Substitutions in a minibinder against a bacterial peptidoglycan recognition protein

The target is a bacterial peptidoglycan recognition protein family domain-containing protein.

Target sequence: MRTIKLIVIHCSDTESGKDYSVEDITSWHKQRGFRTIGYHFLIHPDGEIDGAKQGCRSIPEIGAHVRGYNRASIGICYIGGLLYSEPADTRTPAQIDALRCLIKSLESIYPEIEIVGHRDLSVDLNGDGVIQKQEWMKECPSFDVKTEL

Starting binder sequence: QKGRELSDEEVREIARRFAEGMRGLTPRMQALETDIAFEEYQQYSLESLQRIRDAMPEGPARDAQREVIDRRLAQ

Predicted starting complex, target first:
Amino acid sequence: MRTIKLIVIHCSDTESGKDYSVEDITSWHKQRGFRTIGYHFLIHPDGEIDGAKQGCRSIPEIGAHVRGYNRASIGICYIGGLLYSEPADTRTPAQIDALRCLIKSLESIYPEIEIVGHRDLSVDLNGDGVIQKQEWMKECPSFDVKTEL
Amino acid sequence: QKGRELSDEEVREIARRFAEGMRGLTPRMQALETDIAFEEYQQYSLESLQRIRDAMPEGPARDAQREVIDRRLAQ
Repeated sequence: MRTIKLIVIHCSDTESGKDYSVEDITSWHKQRGFRTIGYHFLIHPDGEIDGAKQGCRSIPEIGAHVRGYNRASIGICYIGGLLYSEPADTRTPAQIDALRCLIKSLESIYPEIEIVGHRDLSVDLNGDGVIQKQEWMKECPSFDVKTEL
Repeated sequence: QKGRELSDEEVREIARRFAEGMRGLTPRMQALETDIAFEEYQQYSLESLQRIRDAMPEGPARDAQREVIDRRLAQ
């Protein structure tokens, strides 16, 4: 059993108001050379959560969602992240609630787990121990996981 | 089934955390947490899973633990 230490929050980098299936995401990830969808959970605009039963990776399976951190992490992706083609926090009220509930559930099973956003795993370019906005490799998940969960 | 046998302290702590995590969840979210527990608790002995169930009062958390045990036995 792999040792899980981290939850990494992602967005799909898709326009606000649109929805996509596990099959859609799987197709996109296969086109990039991955075996299947790289996330363990997918959260739809209506708050529905897809997991392994719907075709996401099961928790024992290593994900494909963040280079250097896949072995020790669970990847959660909410559908959204763009408003008028620009990075934005597009989480619906249902997605905010679903994400909070899913994290609470995971914390009850993995009590020492740390929660970060994809962009929080960027390189610290100025060496001050803080990831600045200019150092973000991506805007994903387009909100500040540390202050806005 | 084989797997690690939990201490009494571990059983109590796991039962307490699981019950707390279940509090206030919709039935759909309770089912999702049950799925997560089923996968993570595969590392524990069947006897330990039964002890976790027995450490809980009747309610959604104990029902979820029964389901985990039932799925383990069906493997």

All structures and binding outcomes here come from a computer model's predictions, and none has been measured experimentally.

The first design makes the substitution E40N in helix 2 of the binder, and predicted affinity decreases sharply. The original glutamate lies against target I109 and Y110 and hydrogen-bonds to Y110. With the shorter, neutral asparagine, the binder cannot be placed reliably, which suggests that length, charge or both matter here. The starting design remains the current lead.

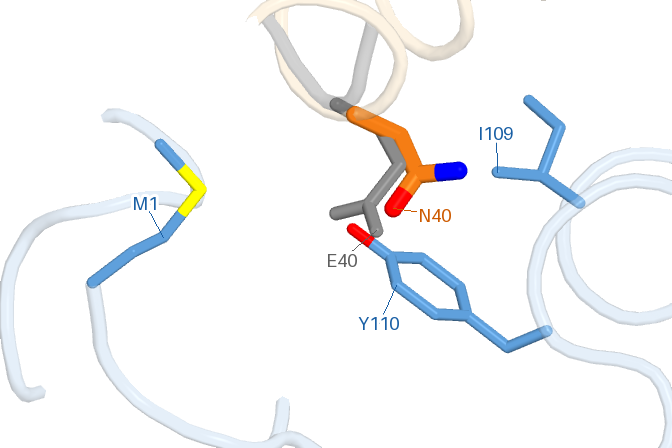
Binder substitution E40N, with the old side chain in gray, the new one in orange, and target M1, I109 and Y110 in blue. Throughout, dashed lines are the polar contacts of just the one model drawn; the text follows the consensus of the predictions, so the two can differ.

The next design pairs L32I in helix 2 with V68I in helix 4. Predicted affinity increases. Binder L32 touches target F41 and I49, whereas isoleucine touches only I49, and position 68 has no consistent target contact before or after. Nearby, binder R28 gains a hydrogen bond to the backbone of target G47. A subtle repacking may seat helix 2 better, though neither substitution can be credited alone. Both are carried into the current lead.

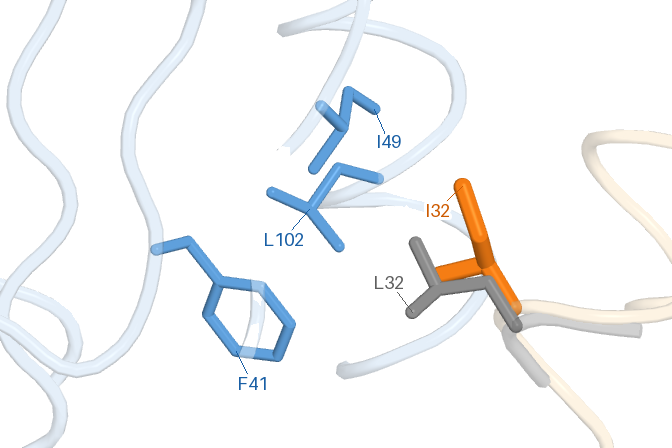
Binder substitution L32I beside target F41, I49 and L102.

With Q43F, farther along helix 2, predicted affinity decreases by a wide margin. The glutamine rests against target M1, while the phenylalanine variant yields no dependable complex. A rigid aromatic ring may fit poorly where a flexible polar chain sat, but there are no new contacts to check this against. The current lead is unchanged.

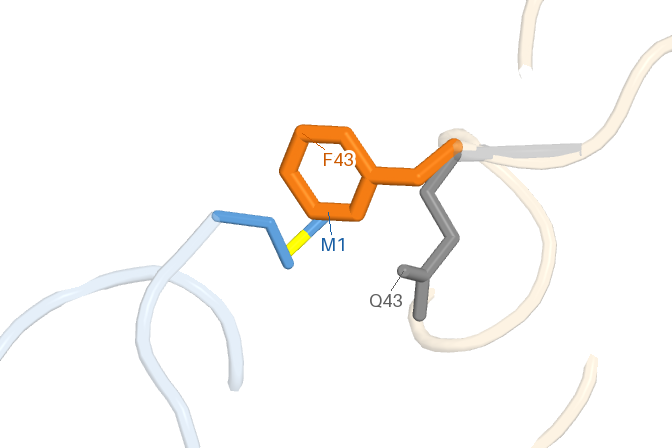
Q43F near target M1, with the variant overlaid on the earlier design's pose.

With Q43K at the same position, predicted affinity increases. The lysine makes no persistent target contact, giving up the one with M1, and the hydrogen bond from binder R28 moves from the backbone of target G47 to that of I49. Position 43 seems to suit a flexible, water-compatible side chain, although its own contacts do not explain the gain. Q43K joins L32I and V68I in the current lead.

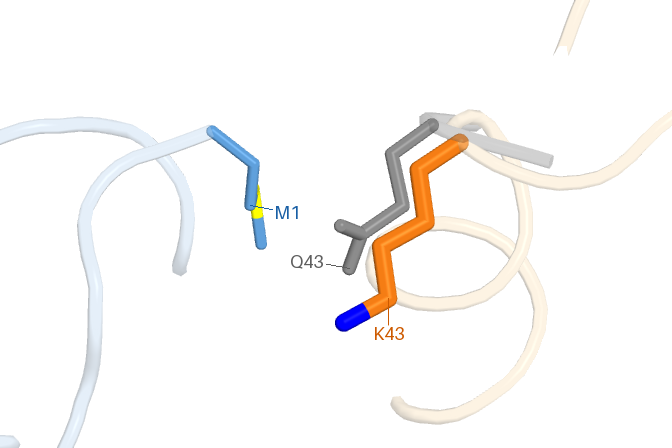
Binder substitution Q43K shown with target M1.

Combining R23A, in the loop before helix 2, with E40N brings a large decrease in predicted affinity. Binder R23 has a backbone hydrogen bond to target K104, which disappears with alanine. N40 still lies against target I109 and Y110 but lacks the hydrogen bond to the tyrosine. Either loss could contribute, and neither substitution is kept.

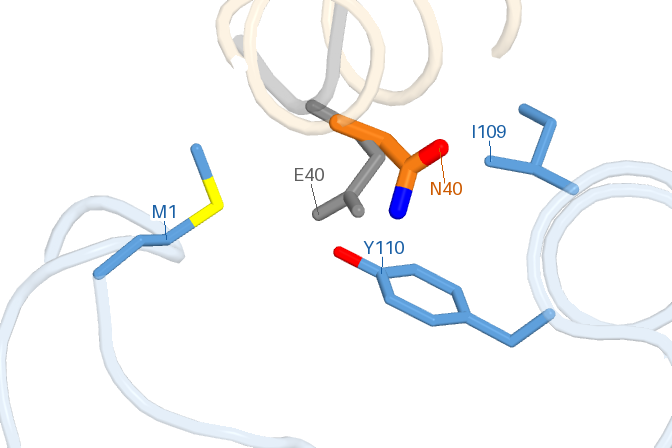
E40N on the binder, next to target M1, I109 and Y110.

Another design changes helix 1 with F18K and E20I, and predicted affinity decreases steeply. Binder F18 and E20 only graze target S108 and K104, respectively, and their replacements make no lasting contact. Binder E33 also loses its hydrogen bond to target S105. Exchanging a hydrophobic residue for a charged one, and the reverse, may disturb how helix 1 supports helix 2. The current lead stands.

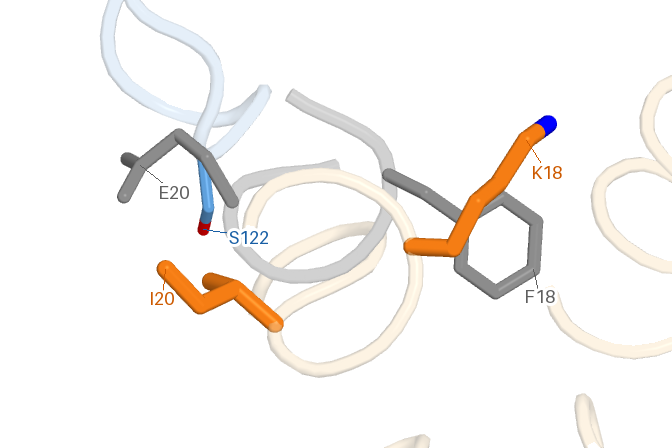
E20I and F18K with target S122, the old binder being superimposed on the new pose.

When E40N is paired with Y41W, its neighbor in helix 2, predicted affinity decreases greatly. In the current lead, E40 hydrogen-bonds to target Y110 and Y41 just brushes target I109. The variant has no trustworthy placement, so the tryptophan's own effect is unknown, beyond its failure to rescue N40. Both substitutions are dropped.

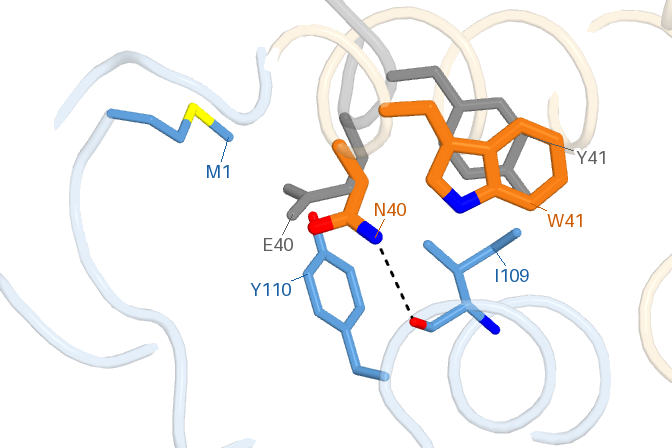
Binder substitutions E40N and Y41W alongside target M1, I109 and Y110.

E40N is then made alone on the current lead, and predicted affinity again decreases sharply. Here the complex can be inspected: asparagine stays against target I109 and Y110, but the hydrogen bond to Y110 is gone. Merely touching this patch appears insufficient. A carboxylate is a strong acceptor for a tyrosine hydroxyl, which may be part of glutamate's advantage. E40 stays.

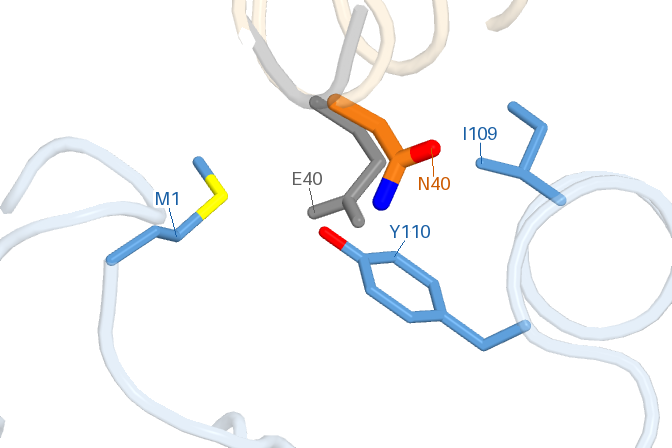
The binder's E40N substitution among target M1, I109 and Y110.

A design with D35S and E40V, both in helix 2, shows a large decrease in predicted affinity. Serine gives up the salt bridge between binder D35 and target K53. Valine touches target I59 as well as I109 and Y110, but its side chain cannot hydrogen-bond. Binder E39 and K43 gain contacts with target S58 and M1, while binder L25, R28 and M29 lose their respective links to target C101, the I49 backbone and L102. The added packing apparently cannot repay these losses, and the design is set aside.

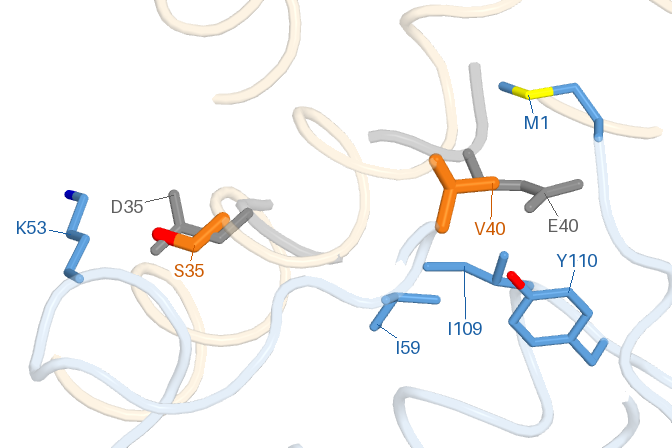
E40V and D35S with target M1, K53, I59, I109 and Y110.

Next come L25Q in the loop and E39K in helix 2. Predicted affinity decreases steeply. In the current lead, L25 sits against target C101 and E39 against target P60, but the variant's position on the target is uncertain. One substitution makes a hydrophobic residue polar and the other reverses a charge, and this design cannot separate their effects. The current lead is retained.

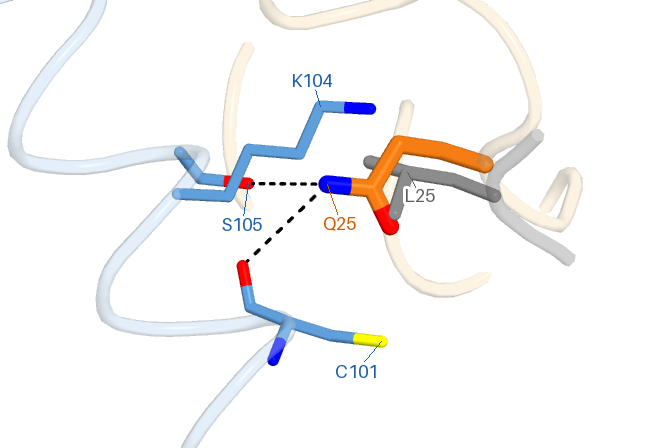
Binder substitution L25Q near target C101, K104 and S105.

For E40D alone, predicted affinity decreases by a wide margin. Aspartate keeps the charge, the packing against target I109 and Y110, and even the hydrogen bond to Y110. The losses appear elsewhere: binder L25 leaves target C101, and binder R28 no longer bonds to the backbone of target I49. Aspartate is one methylene shorter, so reaching the tyrosine may pull the binder out of register. Together with E40N, this suggests that position 40 needs both glutamate's reach and its acidic group. The substitution is discarded.

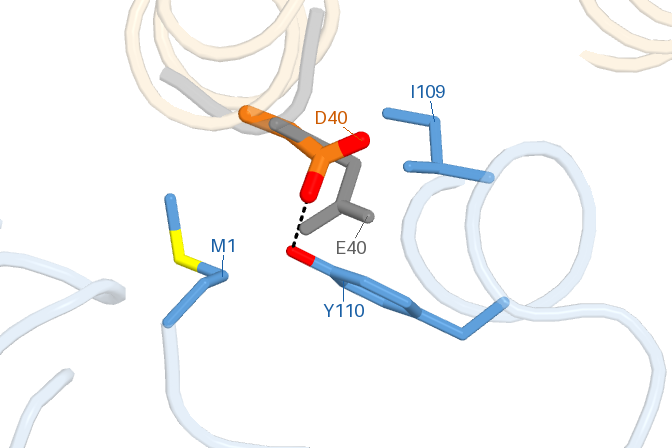
Binder substitution E40D beside target M1, I109 and Y110.

R17E in helix 1 is made together with R23K in the loop, and predicted affinity decreases greatly. Binder R17 lies across target S108 and P111 and hydrogen-bonds to the S108 backbone, while binder R23 bonds to target K104. No reliable complex emerges for the variant. Glutamate cannot replace arginine as a hydrogen-bond donor, a plausible cost, but R23K may share the responsibility. Neither is carried forward.

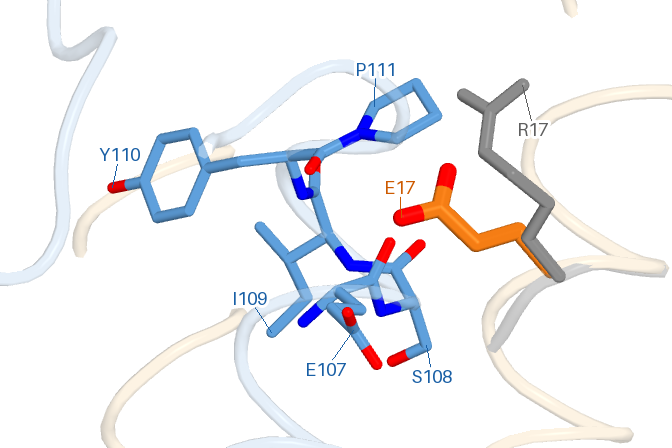
R17E with target E107, S108, I109, Y110 and P111, the variant being overlaid on the earlier design's pose.

The pair I32F and E40Q, in helix 2, produces a sharp decrease in predicted affinity. Binder I32 normally touches target I49, and E40 engages target I109 and Y110, but the variant cannot be positioned with any certainty. Phenylalanine may be too bulky, and glutamine keeps glutamate's length without its charge. Neither explanation is tested separately, and the current lead stays as it is.

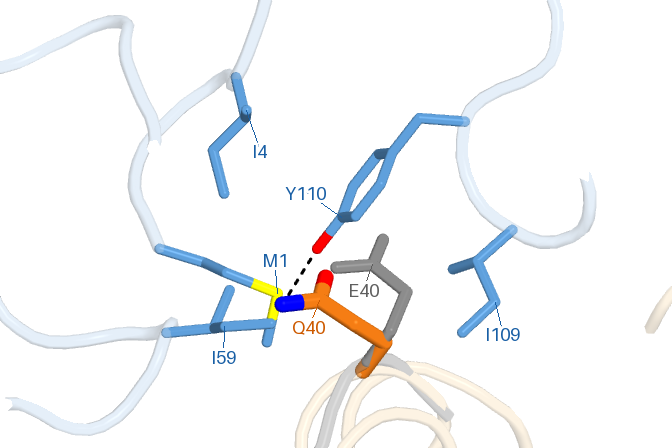
E40Q shown with target M1, I4, I59, I109 and Y110.

With R23Q in the loop and R71W in helix 4, predicted affinity decreases steeply. Q23 preserves the backbone hydrogen bond to target K104. Tryptophan removes a positive charge close to target K53, which might be expected to help, and only skims that lysine. Binder R28 gains packing against target E48, while binder M29 loses target L102. These contacts do not readily explain so large a drop. Both arginines are retained.

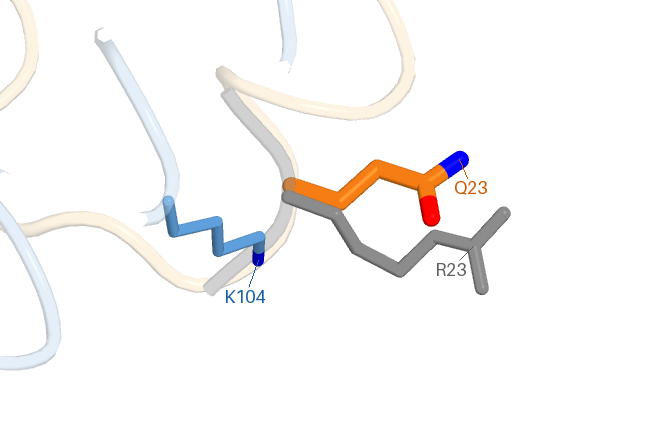
Binder substitution R23Q next to target K104.

Another design joins L25Q in the loop with R28Y in helix 2, and predicted affinity increases. Glutamine touches target C101 as leucine did. Tyrosine gives up arginine's salt bridge with target E48 but keeps a hydrogen bond to the target's I49 backbone, so that salt bridge appears dispensable. Binder E39 shifts from target P60 to S58, binder K43 meets target M1, and binder A37 leaves target I109. The gain belongs to the pair, and both enter the current lead. Since Q25 is acceptable here, E39K becomes the likelier cause of the earlier loss with L25Q, though the backgrounds differ.

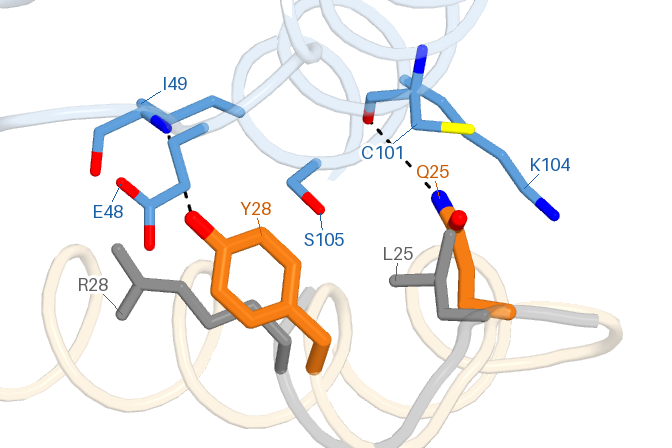
R28Y and L25Q with target E48, I49, C101, K104 and S105.

R23Y in the loop and E39I in helix 2 together give a large decrease in predicted affinity. Y23 maintains the backbone hydrogen bond to target K104. Binder E39 had rested on target S58 and bonded to the I59 backbone, whereas isoleucine only touches P60. Binder D35 and K43 also lose their packing against target K53 and M1, and binder R71 is no longer near K53. Losing the polar anchor at position 39 is a reasonable explanation, but R23Y cannot be excluded. The current lead is unchanged.

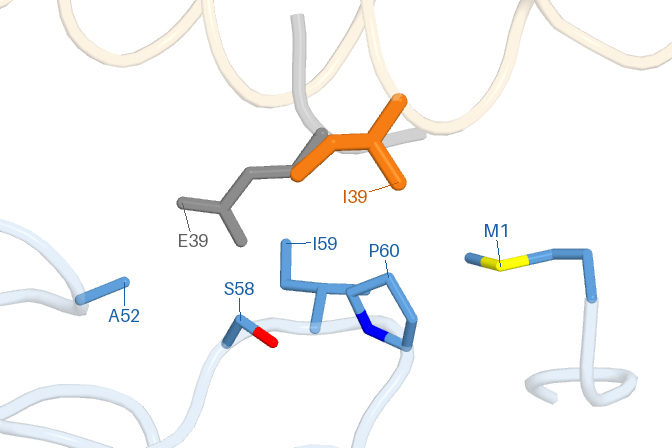
Binder substitution E39I among target M1, A52, S58, I59 and P60.

With R23G alone, predicted affinity decreases sharply. The backbone hydrogen bond to target K104 gives way to a glancing contact, and binder R17 and Q25 lose their packing against target S108 and C101. Glycine's flexibility may loosen the loop, illustrating how even a backbone interaction can depend on the side chain. R23 is kept.

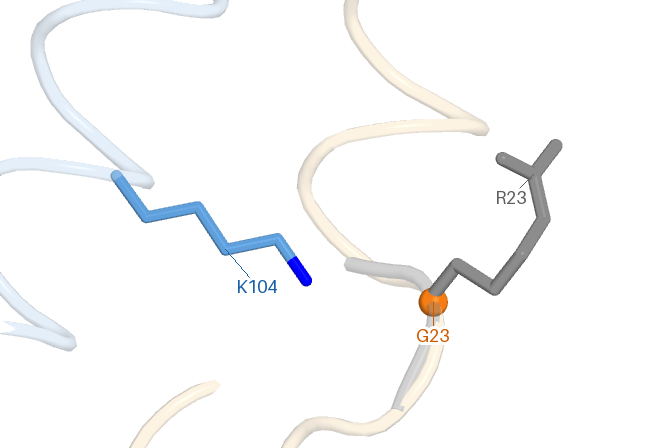
Binder substitution R23G beside target K104.

The best design overall carries L25Q, R28Y, L32I, Q43K and V68I. Its predicted affinity is far higher than that of the starting design, and its interface is modelled with confidence.

Final binder sequence: QKGRELSDEEVREIARRFAEGMRGQTPYMQAIETDIAFEEYQKYSLESLQRIRDAMPEGPARDAQREIIDRRLAQ

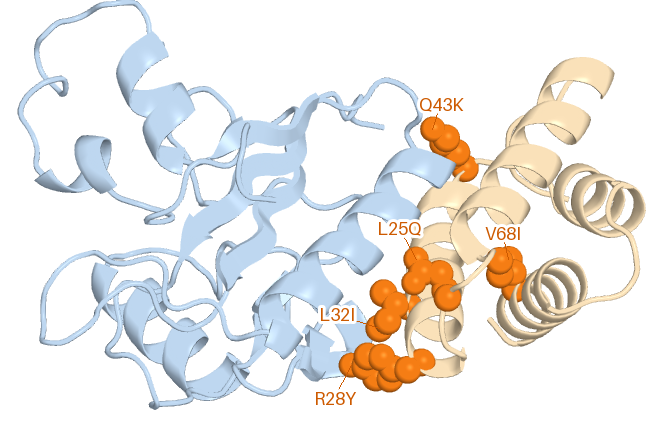
The whole final complex, with the target in pale blue, the binder in pale orange, and side chains that differ from the start as orange spheres.

Against this target, the predictions favor a binder whose helix 2 presents a hydrophobic center flanked by polar anchors. Binder M29 covers target I49, C101 and L102, binder I36 covers target F41, I59, L106 and I109, and binder E33 hydrogen-bonds to target S105 and S108. These positions are never substituted, so their importance is inferred from the structure. The clearest preference is for glutamate at binder position 40, reaching target Y110. Acidic residues also appear to suit position 35, opposite target K53, and position 39, near the target's I59 backbone, although that evidence comes from paired substitutions.

Around this center, the predictions favor a hydrogen-bonding side chain at binder position 28 that reaches the target's I49 backbone, such as tyrosine, an aliphatic residue at 32, and a flexible polar one at 43, with lysine the best of those tried. Binder R17 and R23 are best retained against target S108, P111 and K104. The predictions argue against shortening or neutralizing E40, placing phenylalanine at 43, or putting glycine at 23. With less certainty, they also discourage removing the acids at 35 and 39, enlarging residue 32, and changing the charge and hydrophobic pattern of helix 1.